# Binding a methionine-rich patch with a charged rim

This site on a DsrE family protein from a Xanthomonadales bacterium posed a mixed chemical problem. A binder had to cover exposed methionine, leucine and isoleucine side chains while accommodating both positive and negative charges around them. All structures and binding effects here are model predictions, and experiments might show otherwise.

Target sequence: MKALIFVTENHLSANVQWQYDRVMALLSYDYDVSLVFMNEGVSQLQSKMWNILGLMEVNQVYVFESGNELNTRLEYEVITISEIKELIAQVDIVI

Starting 86-residue minibinder: SALEAEVLKAFRPLLAESRRIVAEVKKSKGGSGSKDGKAIVAKAKRDVRRDLRIFIFNAWEALRRVGDDDDAYDFLEELYKPVKAI

The two are predicted to dock like this:
């Protein structure tokens, strides 16, 4: 089961913990999870809460339209709009 | 830290049991090298690795509440190495 999650809200949003908990629940059910950090959500990579993804074997971490190098220990790939459209077509759930 | 010592104390028997489970599956199901036997062994490995990763996640949440996130990550990365090797 493949899930694609868009992280779009900044690190101060009340929804951050809710989304993080949902991602971890999907991983506990053995979902194949991809994350796209975009818009204000790119700032969440500063919070370090997502660093655990490396130990959860999540390798599909993407950043869309970041103009700056990010200070994070997460490995990520910069992704284009065309690649995002391909991801949307390939997954079972988009969140 | 004292919490790190408790995490490691709890982790060691879980890792040992995970290794024992996989070894038993290999002996009983994987000994022939058949496609079906290999798939059963692979599933057993995925199942025990997932359970150990869940333990590591729960430890991460506990450690980061009382300490530095980078220190918690570095400690747990060492526990993750043998999990990845299963």
């Amino acid at each position: 089961m493949k899930a694609l999650i868009f992280v779009t809200e900044n690190h101060l949003s009340a929804n951050v913990q809710w989304q993080y908990d949902r991602v971890m629940a999907l991983l506990s059910y053995d979902y194949d999870v991809s994350l796209v950090f975009m818009n204000e959500g790119v700032s969440q990579l500063q919070s370090k809460m997502w660093n655990i993804l490396g130990l959860m074997e999540v390798n599909q971490v993407y950043v869309f339209e970041s103009g700056n190098e990010l200070n994070t220990r997460l490995e990520y790939e910069v992704i284009t709009i065309s690649e995002i459209k391909e991801l949307i077509a390939q997954v079972d759930i988009v969140i | 830290s004292a919490l790190e010592a408790e995490v490691l104390k709890a982790f060691r028997p879980l890792l040992a049991e995970s290794r024992r489970i996989v070894a038993e599956v290999k002996k009983s199901k994987g000994g022939s090298g058949s496609k079906d036997g290999k798939a059963i062994v692979a599933k057993a490995k995925r199942d025990v690795r997932r359970d150990l990763r869940i333990f590591i996640f729960n430890a991460w949440e506990a450690l980061r509440r009382v300490g530095d996130d980078d220190d918690a990550y570095d400690f747990l990365e060492e526990l993750y190495k043998p999990v990845k090797a299963i």

Binder helix 2 lay across target Y20, M24, M49, I52 and M56 and reached the acidic D30 and E57. Helix 3 ran past target K48, L55 and R73. Each mutant was made from and compared with the current lead, initially the starting design. All changes were in the binder.

## Mutant 1

I56V/Y80F shortened an isoleucine that grazed target I52 and L55, and removed the hydroxyl from a tyrosine that touched target L55 and hydrogen-bonded to E57. Predicted binding was weaker. V56 rested on target L55, while F80 touched only target E57, without the hydrogen bond. Losing that bond may have contributed.

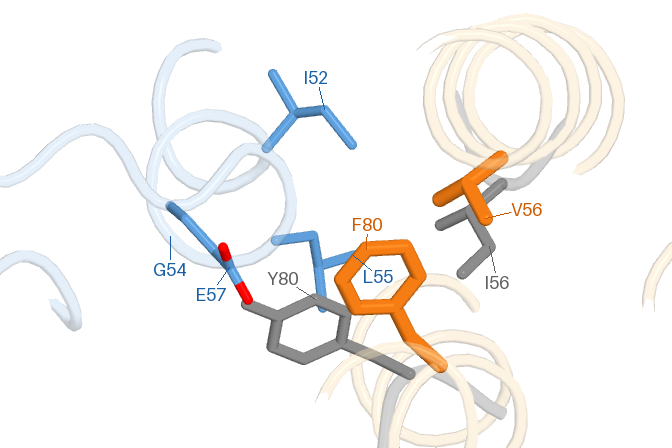
Y80F and I56V near target I52, L55 and E57, with old side chains gray, new ones orange and target residues blue. Here and below, any dashes link polar atoms that lie close in one sampled model; only those that persist from model to model count as bonds in the text.

## Mutant 2

E61R/Y80H replaced two hydrogen-bonding residues, the partners of target Y20 and E57 respectively. The mutant ranked about level with the current lead and was set aside. R61 found no lasting partner, but H80 hydrogen-bonded to both target E57 and the L55 backbone. A gain and a loss may have cancelled.

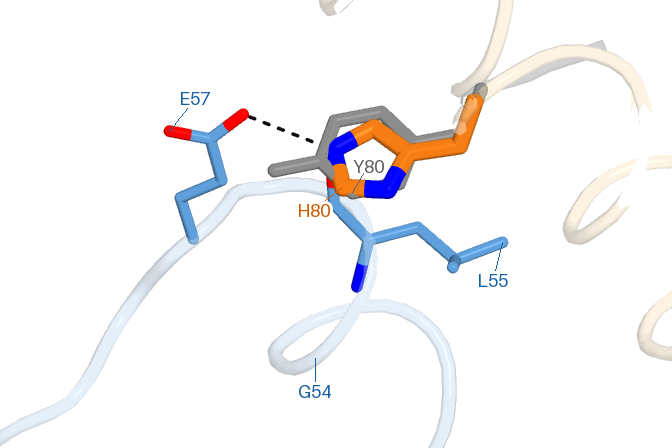
Y80H beside target G54, L55 and E57.

## Mutant 3

D69W/Y73H changed an aspartate resting on target K48 and a tyrosine lying against target N51, L55 and R73. It ranked lower. W69 spread over target S47, K48 and M49, while binder W60 lost touch with that methionine. H73 kept the tyrosine's neighbours and hydrogen-bonded to target R73. The added contacts perhaps came at the expense of existing packing.

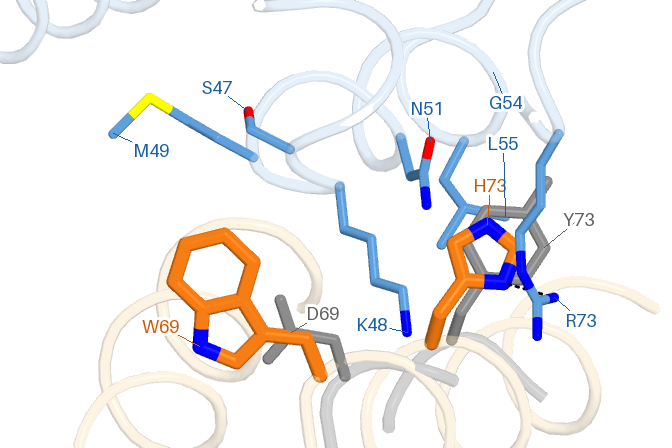
Y73H and D69W among target K48, M49, N51, L55 and R73.

## Mutant 4

I56S/F57Y/D70E altered the lightly engaged I56, a phenylalanine covering target Y20, M24 and M56, and an aspartate salt-bridged to target K48 and R73. The predicted loss was large, and the binder could not be placed reliably. New hydroxyls may have suited the nonpolar patch poorly, though the longer acid could also have mattered.

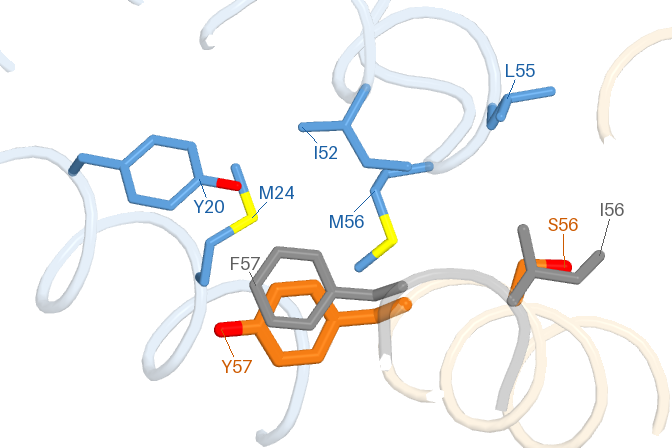
F57Y and I56S with target Y20, M24, I52, L55 and M56.

## Mutant 5

R53F/D69Y/D74W put aromatic rings in place of three charges. R53 had formed a salt bridge with target E57, D69 had touched target K48, and D74 had paired with target R73. By the model, this mutant was far less likely to bind. No dependable complex emerged, plausibly because rings could not replace the two salt bridges.

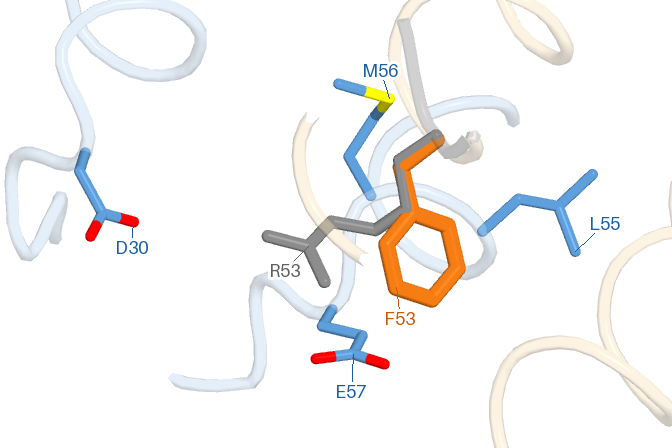
R53F laid onto the earlier design's pose, near target D30, M56 and E57.

## Mutant 6

R46K/D69P exchanged an arginine with no stable target contact and the aspartate beside target K48. Predicted binding was stronger, and this became the current lead. K46 brushed target D30, P69 still touched target K48, and binder E61 settled against target Y20. Proline may have steadied the start of helix 3, but neither change was tested alone.

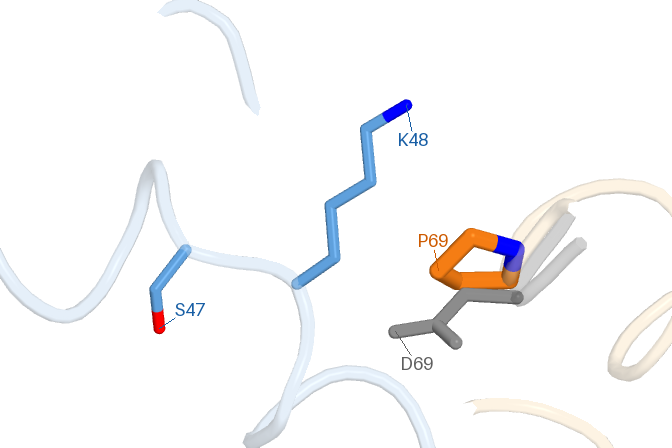
D69P beside target S47 and K48.

## Mutant 7

P69D/Y73F reverted the proline next to target K48 and removed the hydroxyl from the ring against target N51, L55 and R73. The pair ranked far lower, with no trustworthy binding geometry. Since aspartate had been tolerated in the starting design, the missing hydroxyl may have shared the blame.

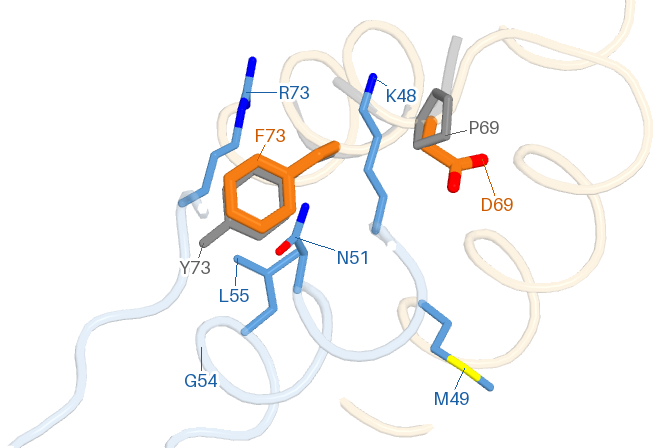
Y73F and P69D with target K48, N51, L55 and R73.

## Mutant 8

G37A/P69D/E77K changed a glycine off the interface, the proline on target K48 and a glutamate on target L55. A large predicted loss followed. D69 and K77 kept those contacts, but binder R50 lost its salt bridge to target D30, and binder R53 switched from target E57 to D30. Local contacts did not explain this distant rearrangement.

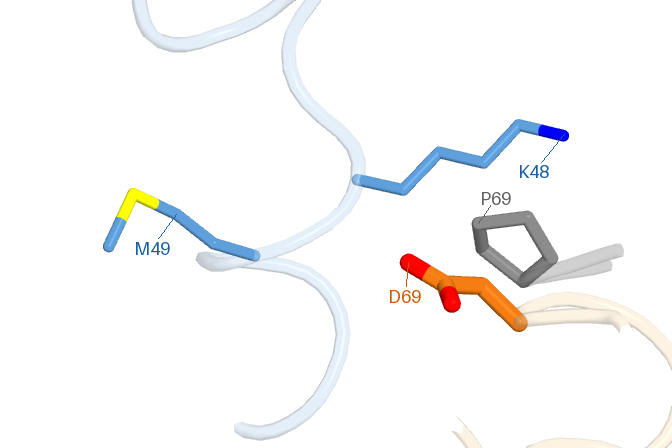
P69D near target K48 and M49.

## Mutant 9

I56V/R65N/D74W altered two marginal contacts, I56 near target I52 and L55 and R65 near target Q17, along with the acid paired to target R73. Predicted binding was much weaker, and the binder's placement was uncertain. As in mutant 5, tryptophan could not supply that salt bridge, a possible common cause.

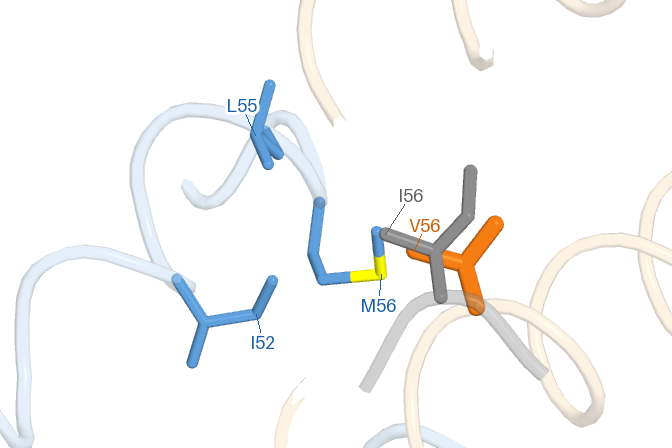
I56V with target I52, L55 and M56.

## Mutant 10

K46D/D74N reversed a charge close to target D30 and neutralized the acid paired to target R73. The model judged binding less likely. N74 held the arginine by a hydrogen bond alone, D46 made no lasting contact, and binder R53 lost its bridge to target E57. Poorer charge matching at either end could account for this.

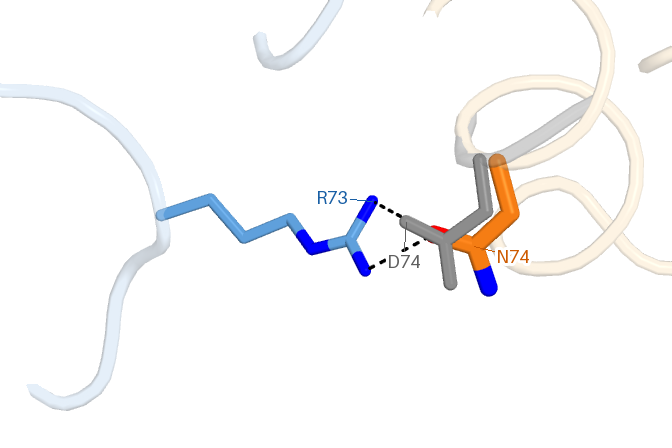
D74N facing target R73.

## Mutant 11

W60F/E77L replaced a tryptophan that covered target M49 and I52 and hydrogen-bonded to Y20, plus the glutamate on target L55. The mutant ranked far lower and gave no reliable complex. Phenylalanine lacks both the indole's breadth and its hydrogen-bond donor, a likely cost, although E77L could have contributed.

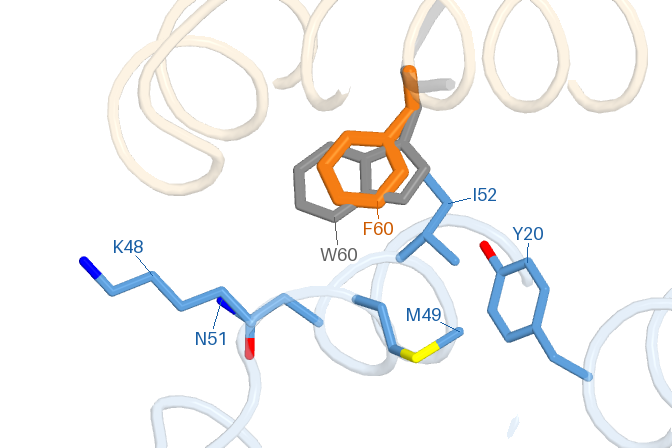
W60F among target Y20, M49 and I52.

## Mutant 12

F57H/Y80H introduced two histidines. F57 had touched target Y20, M24, I52 and M56, and Y80 had met target L55 and E57. The result was a predicted gain, and both changes entered the current lead. H57 hydrogen-bonded to target Y20, H80 added a bond to the target L55 backbone, and binder I56 nestled against target L55 and M56. The backbone bond, also seen in mutant 2, plausibly helped.

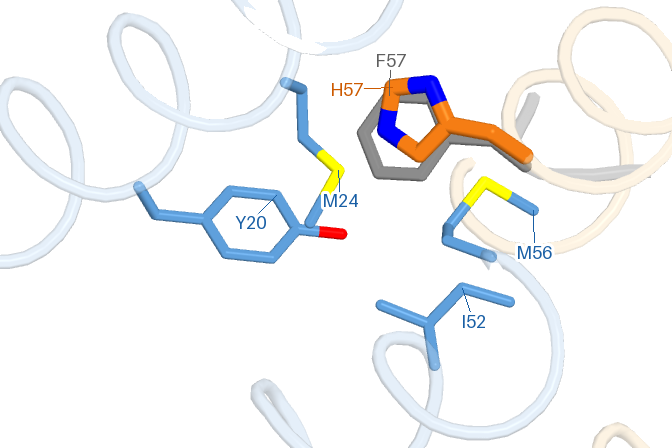
F57H beside target Y20, M24, I52 and M56.

## Mutant 13

E4Q/F55H/Y73L changed two residues without steady target partners and the tyrosine on target N51, L55 and R73. Predicted binding fell sharply. L73 kept those neighbours and added target I52, but binder H80 let go of target E57, and binder I56 left target L55. Leucine may have seated helix 3 differently, or F55H may have disturbed the fold.

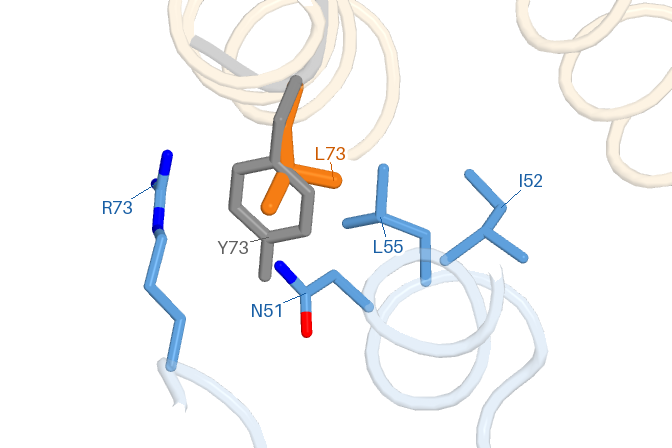
Y73L among target N51, I52, L55 and R73.

## Mutant 14

R64T/R65E removed arginines that leaned on target M49 and skimmed target Q17. The ranking was essentially unchanged, so the current lead stayed. Neither new residue engaged the target, and binder E61 left target Y20 and lay near the like-charged target D21. These edge contacts apparently mattered little.

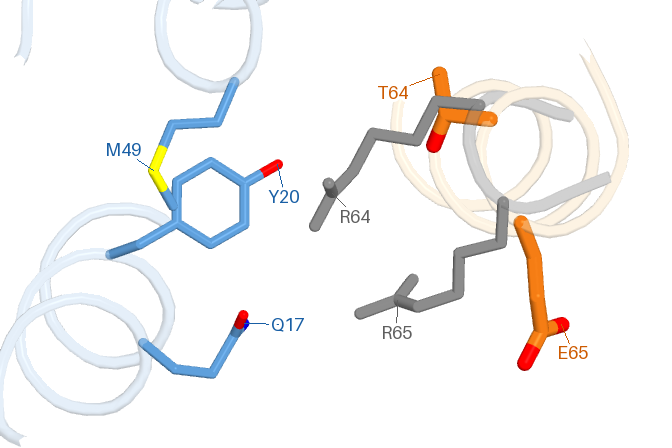
R64T and R65E near target Q17, Y20 and M49.

## Mutant 15

A10K/H57F/E77K changed an alanine off the interface, the histidine bonded to target Y20 and the glutamate on target L55. By the model, the mutant was more likely to bind, and it became the current lead. F57 covered target Y20, M24 and M56, K77 stayed on target L55, and K10 had no steady partner. The contacts offered no clear explanation, but E77K, also present in mutant 8, was evidently tolerable here.

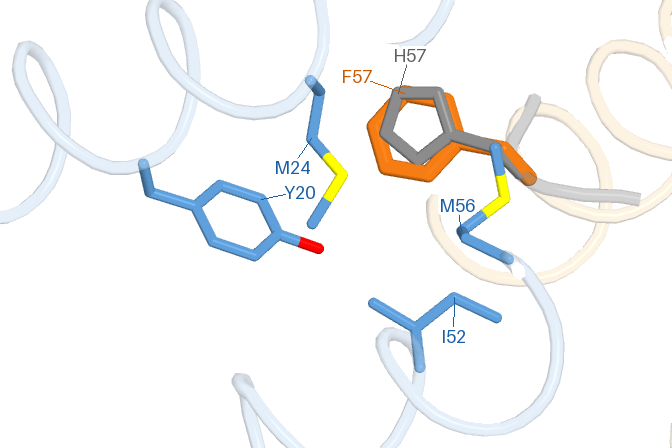
H57F against target Y20, M24, I52 and M56.

## Mutant 16

F57H/R65T/Y73F altered the ring over target Y20, M24 and M56, the arginine near target Q17, and the tyrosine on target N51, L55 and R73. It ranked lower. H57 regained its bond to target Y20, T65 made no steady contact, and F73 kept the tyrosine's neighbours. Since H57 and the loss of R65 had been tolerated before, suspicion fell on Y73F, though no lost contact confirmed it.

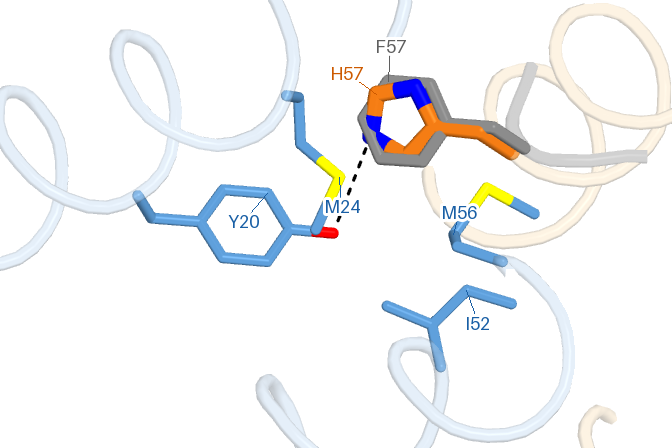
F57H near target Y20, M24, I52 and M56.

## What the target favored

The best design was mutant 15, which carried A10K/R46K/D69P/E77K/Y80H relative to the start. It ranked far higher than the starting design, with a confidently predicted interface.

Final sequence: SALEAEVLKKFRPLLAESRRIVAEVKKSKGGSGSKDGKAIVAKAKKDVRRDLRIFIFNAWEALRRVGDPDDAYDFLKELHKPVKAI

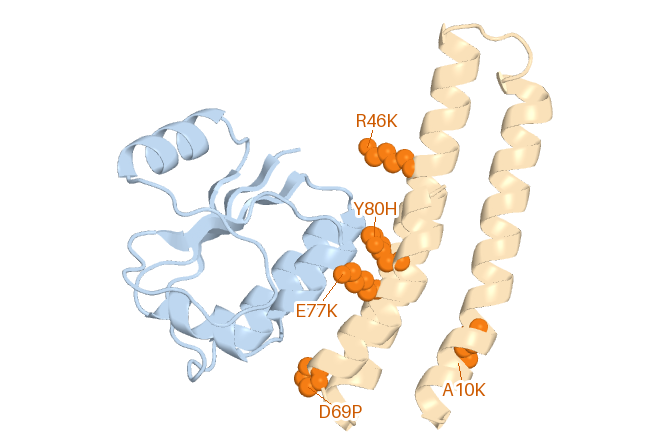
The whole final complex, target pale blue and binder pale orange, with side chains that differ from the start as orange spheres.

Over the nonpolar centre, the predictions favored rings: phenylalanine or histidine at binder position 57 over target M24 and M56, tryptophan at 60 reaching target Y20, M49 and I52, and tyrosine at 73 against target N51, L55 and R73. Around the rim, they favored complementary charges, with binder R50 and R53 facing target D30 and E57, and binder D70 and D74 facing the basic target pair K48 and R73. Proline at binder position 69 and histidine at 80, which reached the target backbone, each accompanied a predicted gain.

The predictions argued against shrinking binder I56 or W60, replacing Y73, reverting P69, or removing the charge from R53 or D74. Because every mutant combined changes, these preferences remained inferences, best supported where a loss recurred in different combinations.